The target is a DUF3427 domain-containing protein from Methanogenium: MNTSESLNLFSLYSRNDLKKLFQIEDATINNGIFKPKGHSSVWLFVTKNKTLDRTNYYDDLSDRKLTFEGQTAGRTDGMILDHEEDGNEIILFYREKRDEHPKYAFKYCGRFQYVSHSRDKPKRFDLHAMDLGVSDS

The starting binder is a nanobody of 118 residues: QVQLQESGGGLVQPGGSLRLSCIASGRTSSTFLFGWFRQVPGKERTFVSGIERSTDSTYYVNSVKGRFTISRDRAKNTVYLQMNSLKPEDTAVYYCAAIGRNLVDMYWGQGTQVTVSS

Structure prediction before any mutation:
């Protein structure tokens, strides 16, 4: 089941909203990368991040492009790298600050496709939006 | 600093048509997407349709595909929503929006009422 079919683009969802909507009991939903059991979706929870010694953004969304760091030990990397082969969509829940929205909610930004990565432990992933078009065709 | 002004709402019977217009003025260079949202009393605004500022690529929610068409006239800085085959469940206040490059910054017009009733 593609969970994107039950979600509204640009609407706000907290983790608790998603638990209720999809009947999730798995505590790993609290992680940045989560695959709900019985669904063909990988959920990304991304908060924009900066470092003081760099002007950017190892977790950032601009236009149609998402850059984010994977799980430190690489345990969830396969969910991103192999998502097309596994028949899974990637969908993005994004916010610019943890407390930007009531209930620590994220804005649902649609489906994304894996494009490339660099580094390791954690990998740095680059994804492109599918629901808002990519002009590289 | 983009400014948006909607027009074209009204009362229409089921099966009828309306065309909404949204004039965009001011600074639009930071806008990624112009969109139409709608709001029923007691509920949040929900996305209906969008058109990318730079490419004119279009997007629709499933409930309006085949019935609504978003377009724009770049010379007039105007975004249109042609709404055909209207249903009572399309009744809402329709808002034009300019959506920023981060997909989370939103600028809104004042809204225009669409009422579909027999």
């Amino acid at each position: 089941m593609n969970t994107s079919e039950s979600l509204n683009l640009f609407s706000l969802y907290s983790r608790n909203d998603l638990k209720k909507l999809f009947q999730i009991e798995d505590a790993t939903i609290n992680n940045g990368i989560f695959k709900p059991k019985g669904h063909s979706s990988v959920w990304l929870f991304v908060t924009k991040n900066k470092t003081l010694d760099r002007t950017n953004y190892y977790d950032d969304l601009s236009d149609r492009k998402l850059t984010f760091e994977g799980q430190t030990a690489g345990r969830t990397d396969g969910m991103i790298l192999d998502h097309e082969e596994d028949g899974n969509e990637i969908i993005l829940f994004y916010r610019e600050k943890r407390d930007e929205h009531p209930k620590y909610a994220f804005k649902y930004c649609g489906r994304f496709q894996y494009v490339s990565h660099s580094r390791d432990k954690p990998k740095r992933f680059d994804l492109h939006a599918m629901d808002l078009g990519v002009s590289d065709s | 600093q983009v400014q948006l002004q909607e027009s074209g709402g009204g009362l229409v019977q089921p099966g009828g048509s309306l065309r909404l217009s949204c004039i965009a003025s001011g600074r639009t260079s930071s806008t990624f997407l112009f969109g139409w949202f709608r709001q029923v009393p007691g509920k949040e605004r929900t996305f209906v349709s969008g058109i990318e500022r730079s490419t004119d690529s279009t997007y629709y929610v499933n409930s309006v595909k085949g019935r609504f068409t978003i377009s724009r006239d770049r010379a007039k800085n105007t975004v249109y929503l042609q709404m055909n085959s209207l249903k009572p469940e399309d009744t809402a206040v329709y808002y034009c929006a300019a959506i920023g490059r981060n997909l989370v910054d939103m600028y809104w017009g004042q809204g225009t009422q669409v009422t579909v009733s027999s």

Residues are numbered sequentially along each chain, not by an antibody scheme. The site includes a hydrophobic patch formed by target F10, L61, C109 and L132, where binder L103 in CDR3 sits. Binder framework residues F37 and F47 also lie against target F10. Charged target residues border the patch: D63, R64, E96 and K107. All structures and binding effects described here are computed, so however plausible, they remain unmeasured predictions.

## Round 1: Y59F, R101N, V104F

With Y59F in CDR2 and R101N and V104F in CDR3, the nanobody is predicted to bind far more weakly. No reliable pose emerges, so only the old contacts offer clues. Binder Y59 hydrogen-bonds to the backbone of target L132, binder R101 forms a salt bridge with target D63, and binder V104 fits against target Y94, E96 and K107. The lost hydroxyl, lost charge or added bulk could each be responsible. The starting design stays.

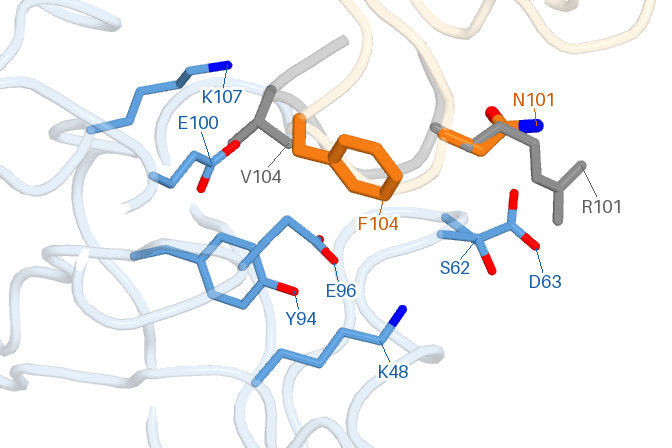
V104F and R101N near target D63, Y94, E96 and K107, with old side chains gray, new ones orange and target residues blue. Only one of the repeated predictions is pictured each time, with dashes for its possible hydrogen bonds; the text counts only contacts that most of the models share.

## Round 2: R53Y, L103F

R53Y in CDR2 comes with L103F in CDR3, and predicted affinity rises. Neither residue at binder position 53 keeps a steady contact. F103 retains the leucine's partners, target F10, L61, C109 and L132, and also reaches target D63. The larger, flat ring probably fills the patch better, though this round alone cannot separate the replacements. Both are carried forward.

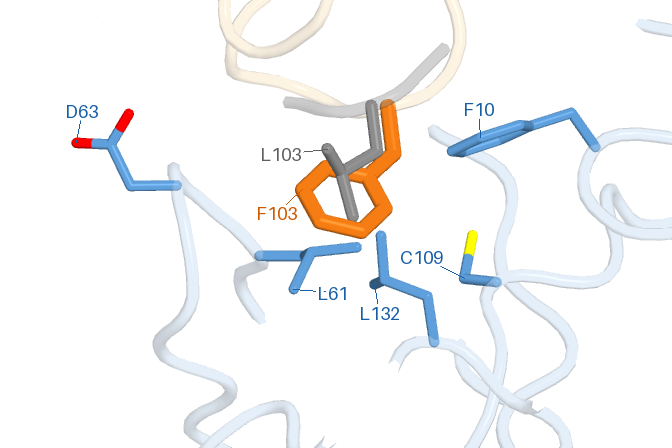
L103F among target F10, L61, D63, C109 and L132.

## Round 3: F32L

After F32L in CDR1, the modelled interface deteriorates. The phenylalanine lies against target D63, R64 and L132, whereas leucine only grazes L132. Binder Y59 also loses a hydrogen bond to target R64. Leucine is still hydrophobic but seems to lack the ring's reach, and F32 stays.

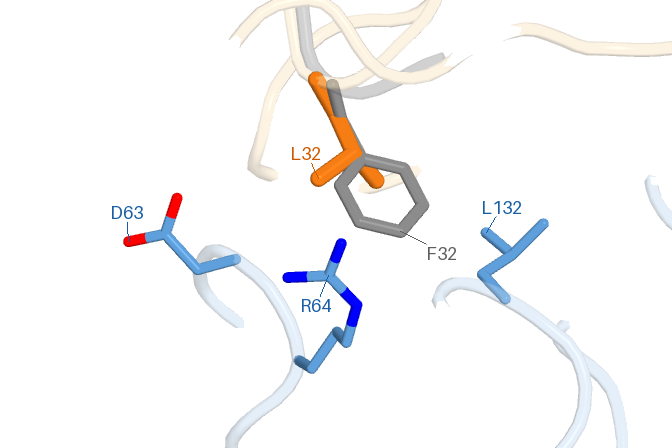
F32L beside target D63, R64 and L132.

## Round 4: F103L

F103L restores the original leucine, and predicted affinity falls. Leucine keeps target L61 and C109 but gives up F10, D63 and L132. Because binder Y53 is still present, this reversal isolates position 103 and supports the ring as a source of the gain in round 2.

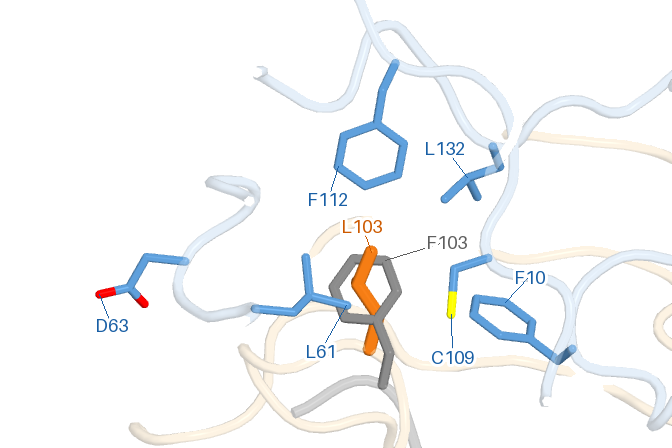
F103L with target F10, L61, C109 and L132.

## Round 5: S54D, F103L

Pairing S54D in CDR2 with F103L gives a variant predicted to bind more weakly. Binder position 54 has no lasting contact as serine or aspartate, while L103 holds on to target C109 alone. Since F103L is unfavorable by itself, it is the likely cause. Neither replacement is kept.

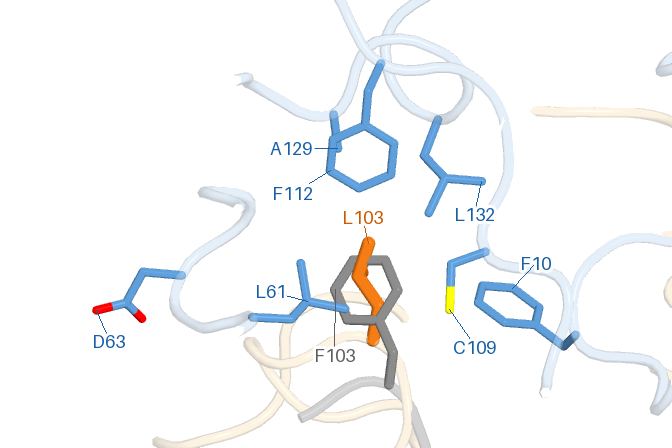
F103L amid target F10, L61, C109, F112, A129 and L132.

## Round 6: N102V, V104N

N102V and V104N change the CDR3 residues flanking F103, and predicted affinity falls steeply. The variant cannot be placed on the target with confidence. Valine's side chain cannot make the hydrogen bond that binder N102 offers target E96, and asparagine puts a polar amide where binder V104 rests against target Y94. Either change might unsettle the loop, and both are dropped.

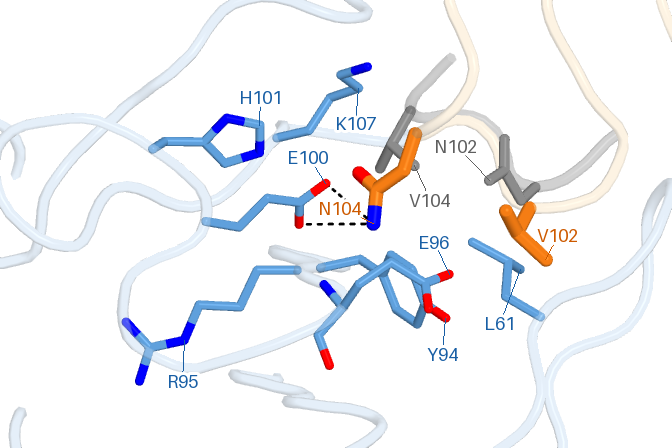
V104N and N102V near target Y94, E96 and K107.

## Round 7: L33D

With L33D in CDR1, the modelled interface improves. The leucine touches target F10, while the aspartate forms a salt bridge with target R64 and contacts L132. The pose shifts, and binder R101 gains a backbone-to-backbone hydrogen bond with target R64, although binder F32 lets go of target D63 and R64.

A charge beside a hydrophobic patch can be costly because it must shed water. Here the neighboring arginine apparently repays that cost. D33 joins Y53 and F103 in the best design so far.

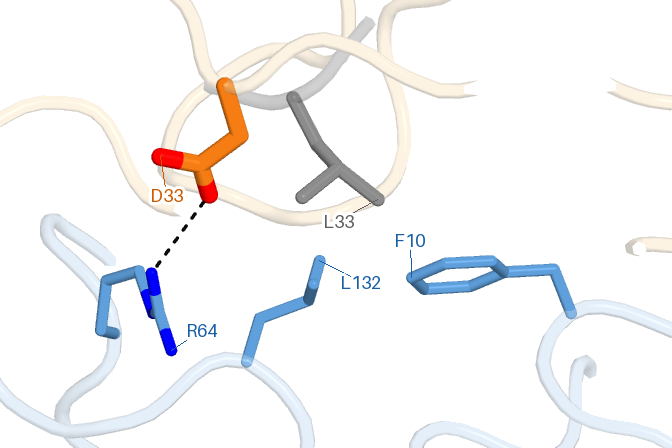
L33D with target F10, R64 and L132.

## Round 8: S54D

S54D on its own leaves predicted affinity about the same. The serine brushes target S135 and D136, whereas the aspartate forms a salt bridge with target R64. Meanwhile binder E52 loses its contact with target L132. Perhaps another acid adds little once binder D33 already pairs with that arginine. The replacement is not adopted in this round.

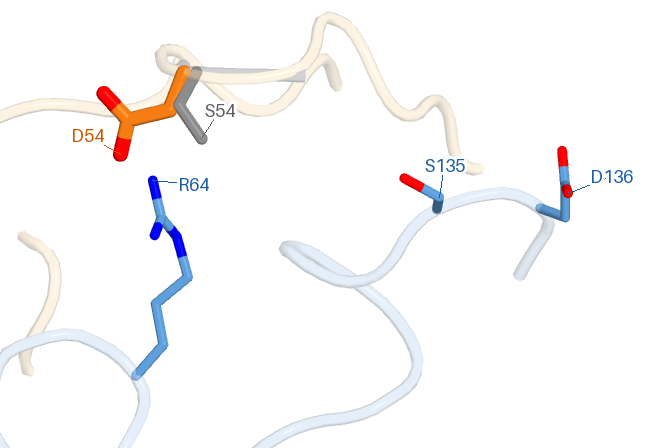
S54D near target R64, S135 and D136.

## Round 9: D33I, F103L

Combining D33I with F103L makes the modelled interface deteriorate sharply. Isoleucine still touches target L132 but cannot form the salt bridge to R64. Leucine retains target F10, L61 and C109, yet misses R64, A129 and L132, and the hydrogen bond from its backbone to target K107 disappears. Both replacements probably contribute, and the round 7 design stands.

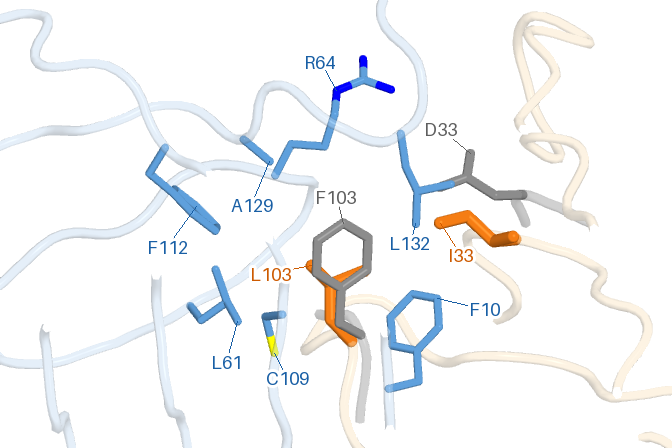
F103L and D33I among target F10, L61, R64, C109 and L132.

## Round 10: D33I

Carrying D33I alone, the nanobody is predicted to bind far more weakly. Contact with target L132 survives, but the salt bridge to target R64 is gone, the pose shifts, and binder R101 loses its backbone hydrogen bond to that arginine. This bond arrives with D33 and leaves with it, suggesting that the aspartate also helps position CDR3. D33 is retained.

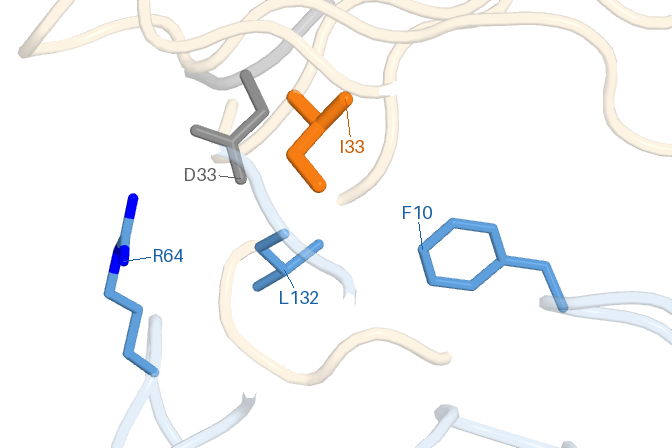
D33I beside target F10, R64 and L132.

## Round 11: R101Y, F103M

Predicted affinity falls a long way with R101Y and F103M, both in CDR3. There is no trustworthy pose from which to read new contacts. Tyrosine cannot reproduce the salt bridge from binder R101 to target D63, and flexible methionine may fill the patch less well than a rigid ring. Their effects cannot be separated, and neither is kept.

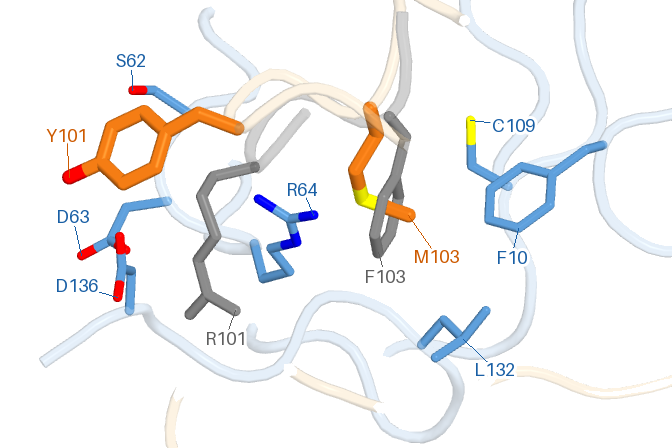
F103M and R101Y near target F10, D63, R64, C109 and L132.

## Round 12: S54D, Y59I, R101V

S54D and Y59I in CDR2, together with R101V in CDR3, yield a design predicted to bind more tightly. Binder D54 only skims target R64, and binder I59 keeps the tyrosine's contact with target D131 but not L9. Binder V101 preserves the backbone hydrogen bonds to target D63 and R64 and nestles against both. It sacrifices the salt bridge to D63, but also removes a positive charge close to R64. Elsewhere, binder F103 gains contact with target F112.

Relief of charge repulsion is a plausible explanation, but no single replacement can take the credit. All three enter the best design so far.

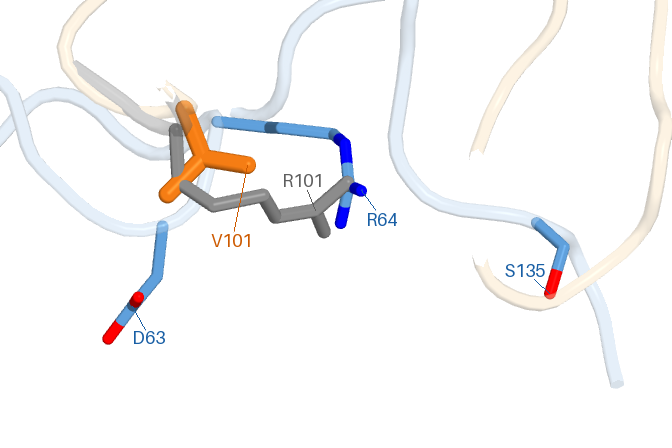
R101V with target D63, R64 and S135.

## Round 13: V101K

V101K returns a positive charge to CDR3, and predicted affinity is essentially unchanged. Lysine keeps the same backbone bonds and packing with target D63 and R64, despite sitting near the arginine's like charge, and binder E52 gains a hydrogen bond to the backbone of target G133. Charge relief alone is therefore a doubtful account of round 12. The backbone at binder position 101 may matter more than its side chain. V101 stays.

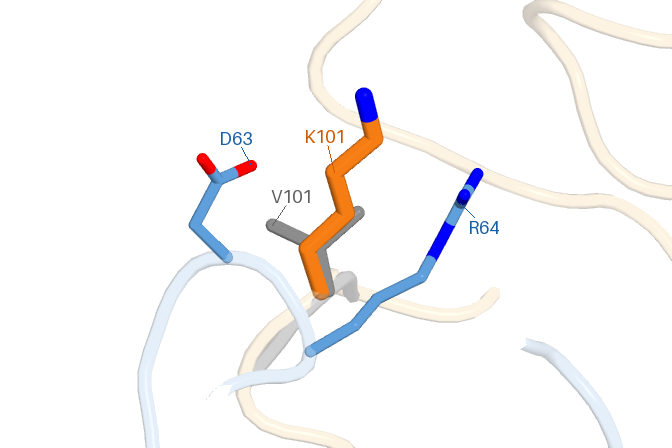
V101K beside target D63 and R64.

## Round 14: D33I, Y53V

Under D33I and Y53V, the modelled interface deteriorates greatly. Binder Y53 has only a glancing contact with target R64, and valine has no stable partner. I33 again forfeits the salt bridge to target R64, while binder V101 loses its backbone bond and packing there. The resemblance to round 10 points to D33I as the main cause. Both replacements are discarded.

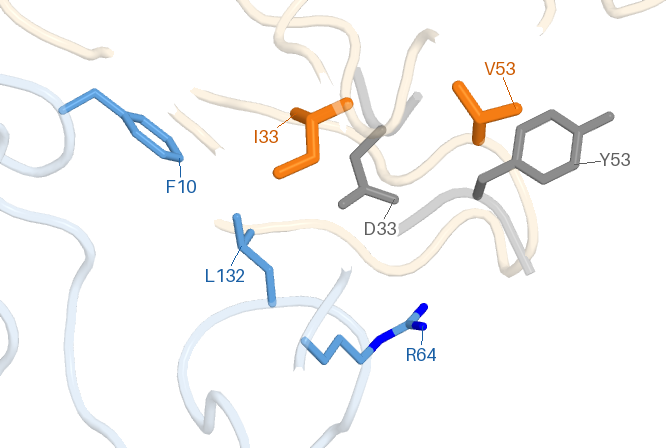
D33I and Y53V with target F10, R64 and L132.

## Round 15: F103R

The F103R variant is predicted to bind much more weakly. Arginine reaches much of the patch and hydrogen-bonds to the backbone of target M130. However, the pose shifts, contact with target L61 and the bond to K107 vanish, and the new charge lies near target R64. Size alone seems insufficient: a cation is poorly suited to a hydrophobic surface next to another cation. F103 remains.

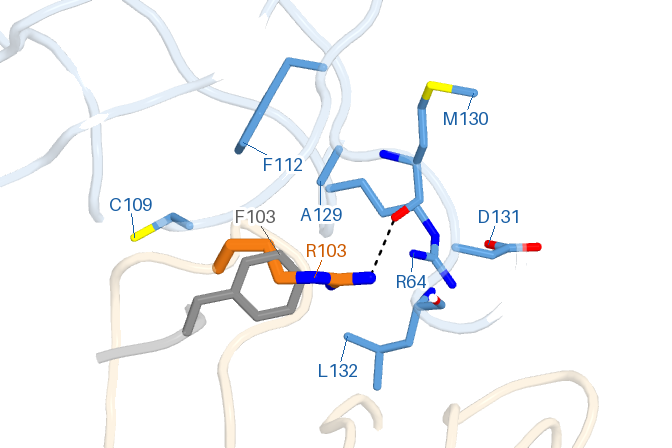
F103R among target R64, C109, F112, M130 and L132.

## Round 16: I99D, N102Y, V104E

With I99D, N102Y and V104E in CDR3, predicted affinity falls sharply. No dependable pose is found, so the reasons are tentative. Aspartate puts a charge where binder I99 meets target F10, and glutamate could repel target E96, which binder V104 touches. Tyrosine adds bulk where binder N102 makes only light contact. None is carried forward.

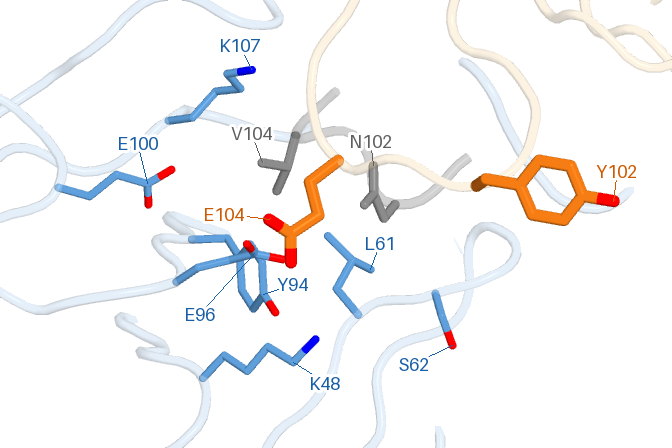
V104E and N102Y laid onto the earlier design's pose, near target L61, Y94, E96 and K107.

## What this target wants

The best design overall comes from round 12. It carries L33D, R53Y, S54D, Y59I, R101V and L103F, and is predicted to bind far more tightly than the start.

Its sequence is: QVQLQESGGGLVQPGGSLRLSCIASGRTSSTFDFGWFRQVPGKERTFVSGIEYDTDSTIYVNSVKGRFTISRDRAKNTVYLQMNSLKPEDTAVYYCAAIGVNFVDMYWGQGTQVTVSS

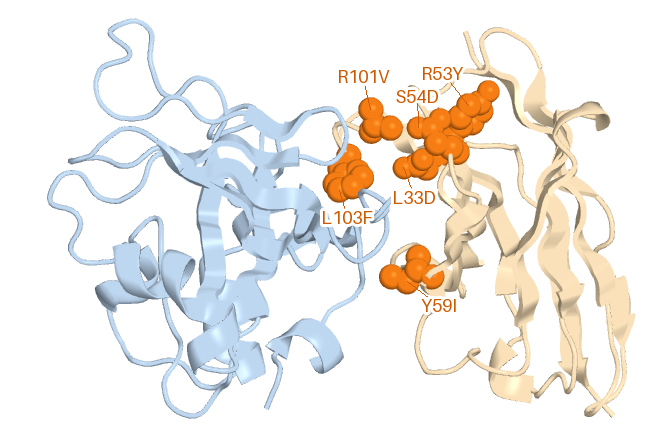
The whole final complex, with the target pale blue, the binder pale orange and side chains that differ from the start as orange spheres.

The predictions favor two anchors on the binder. One is phenylalanine at 103, covering the hydrophobic surface of target F10, L61, C109, F112, A129 and L132, where smaller leucine and charged arginine both fare worse. The other is aspartate at 33, paired with target R64, which also forms a salt bridge with binder E52. Hydrophobic leucine and isoleucine are disfavored at 33.

Around these anchors, the favored design keeps binder F37, F47 and I99 against target F10, and binder V104 against target Y94 and E96. Its CDR3 backbone hydrogen-bonds to target D63, R64 and K107. Binder position 101 accepts valine or lysine with its backbone bonds intact. Phenylalanine is preferred to leucine at 32, at least in the earlier pose, while the replacements at 53, 54 and 59 show no isolated benefit.

The predictions argue against shrinking or charging the side chain at 103 and against removing the acid at 33. They also suggest caution at 99, 102 and 104, where every variant fares much worse, although those positions are only ever changed in combination.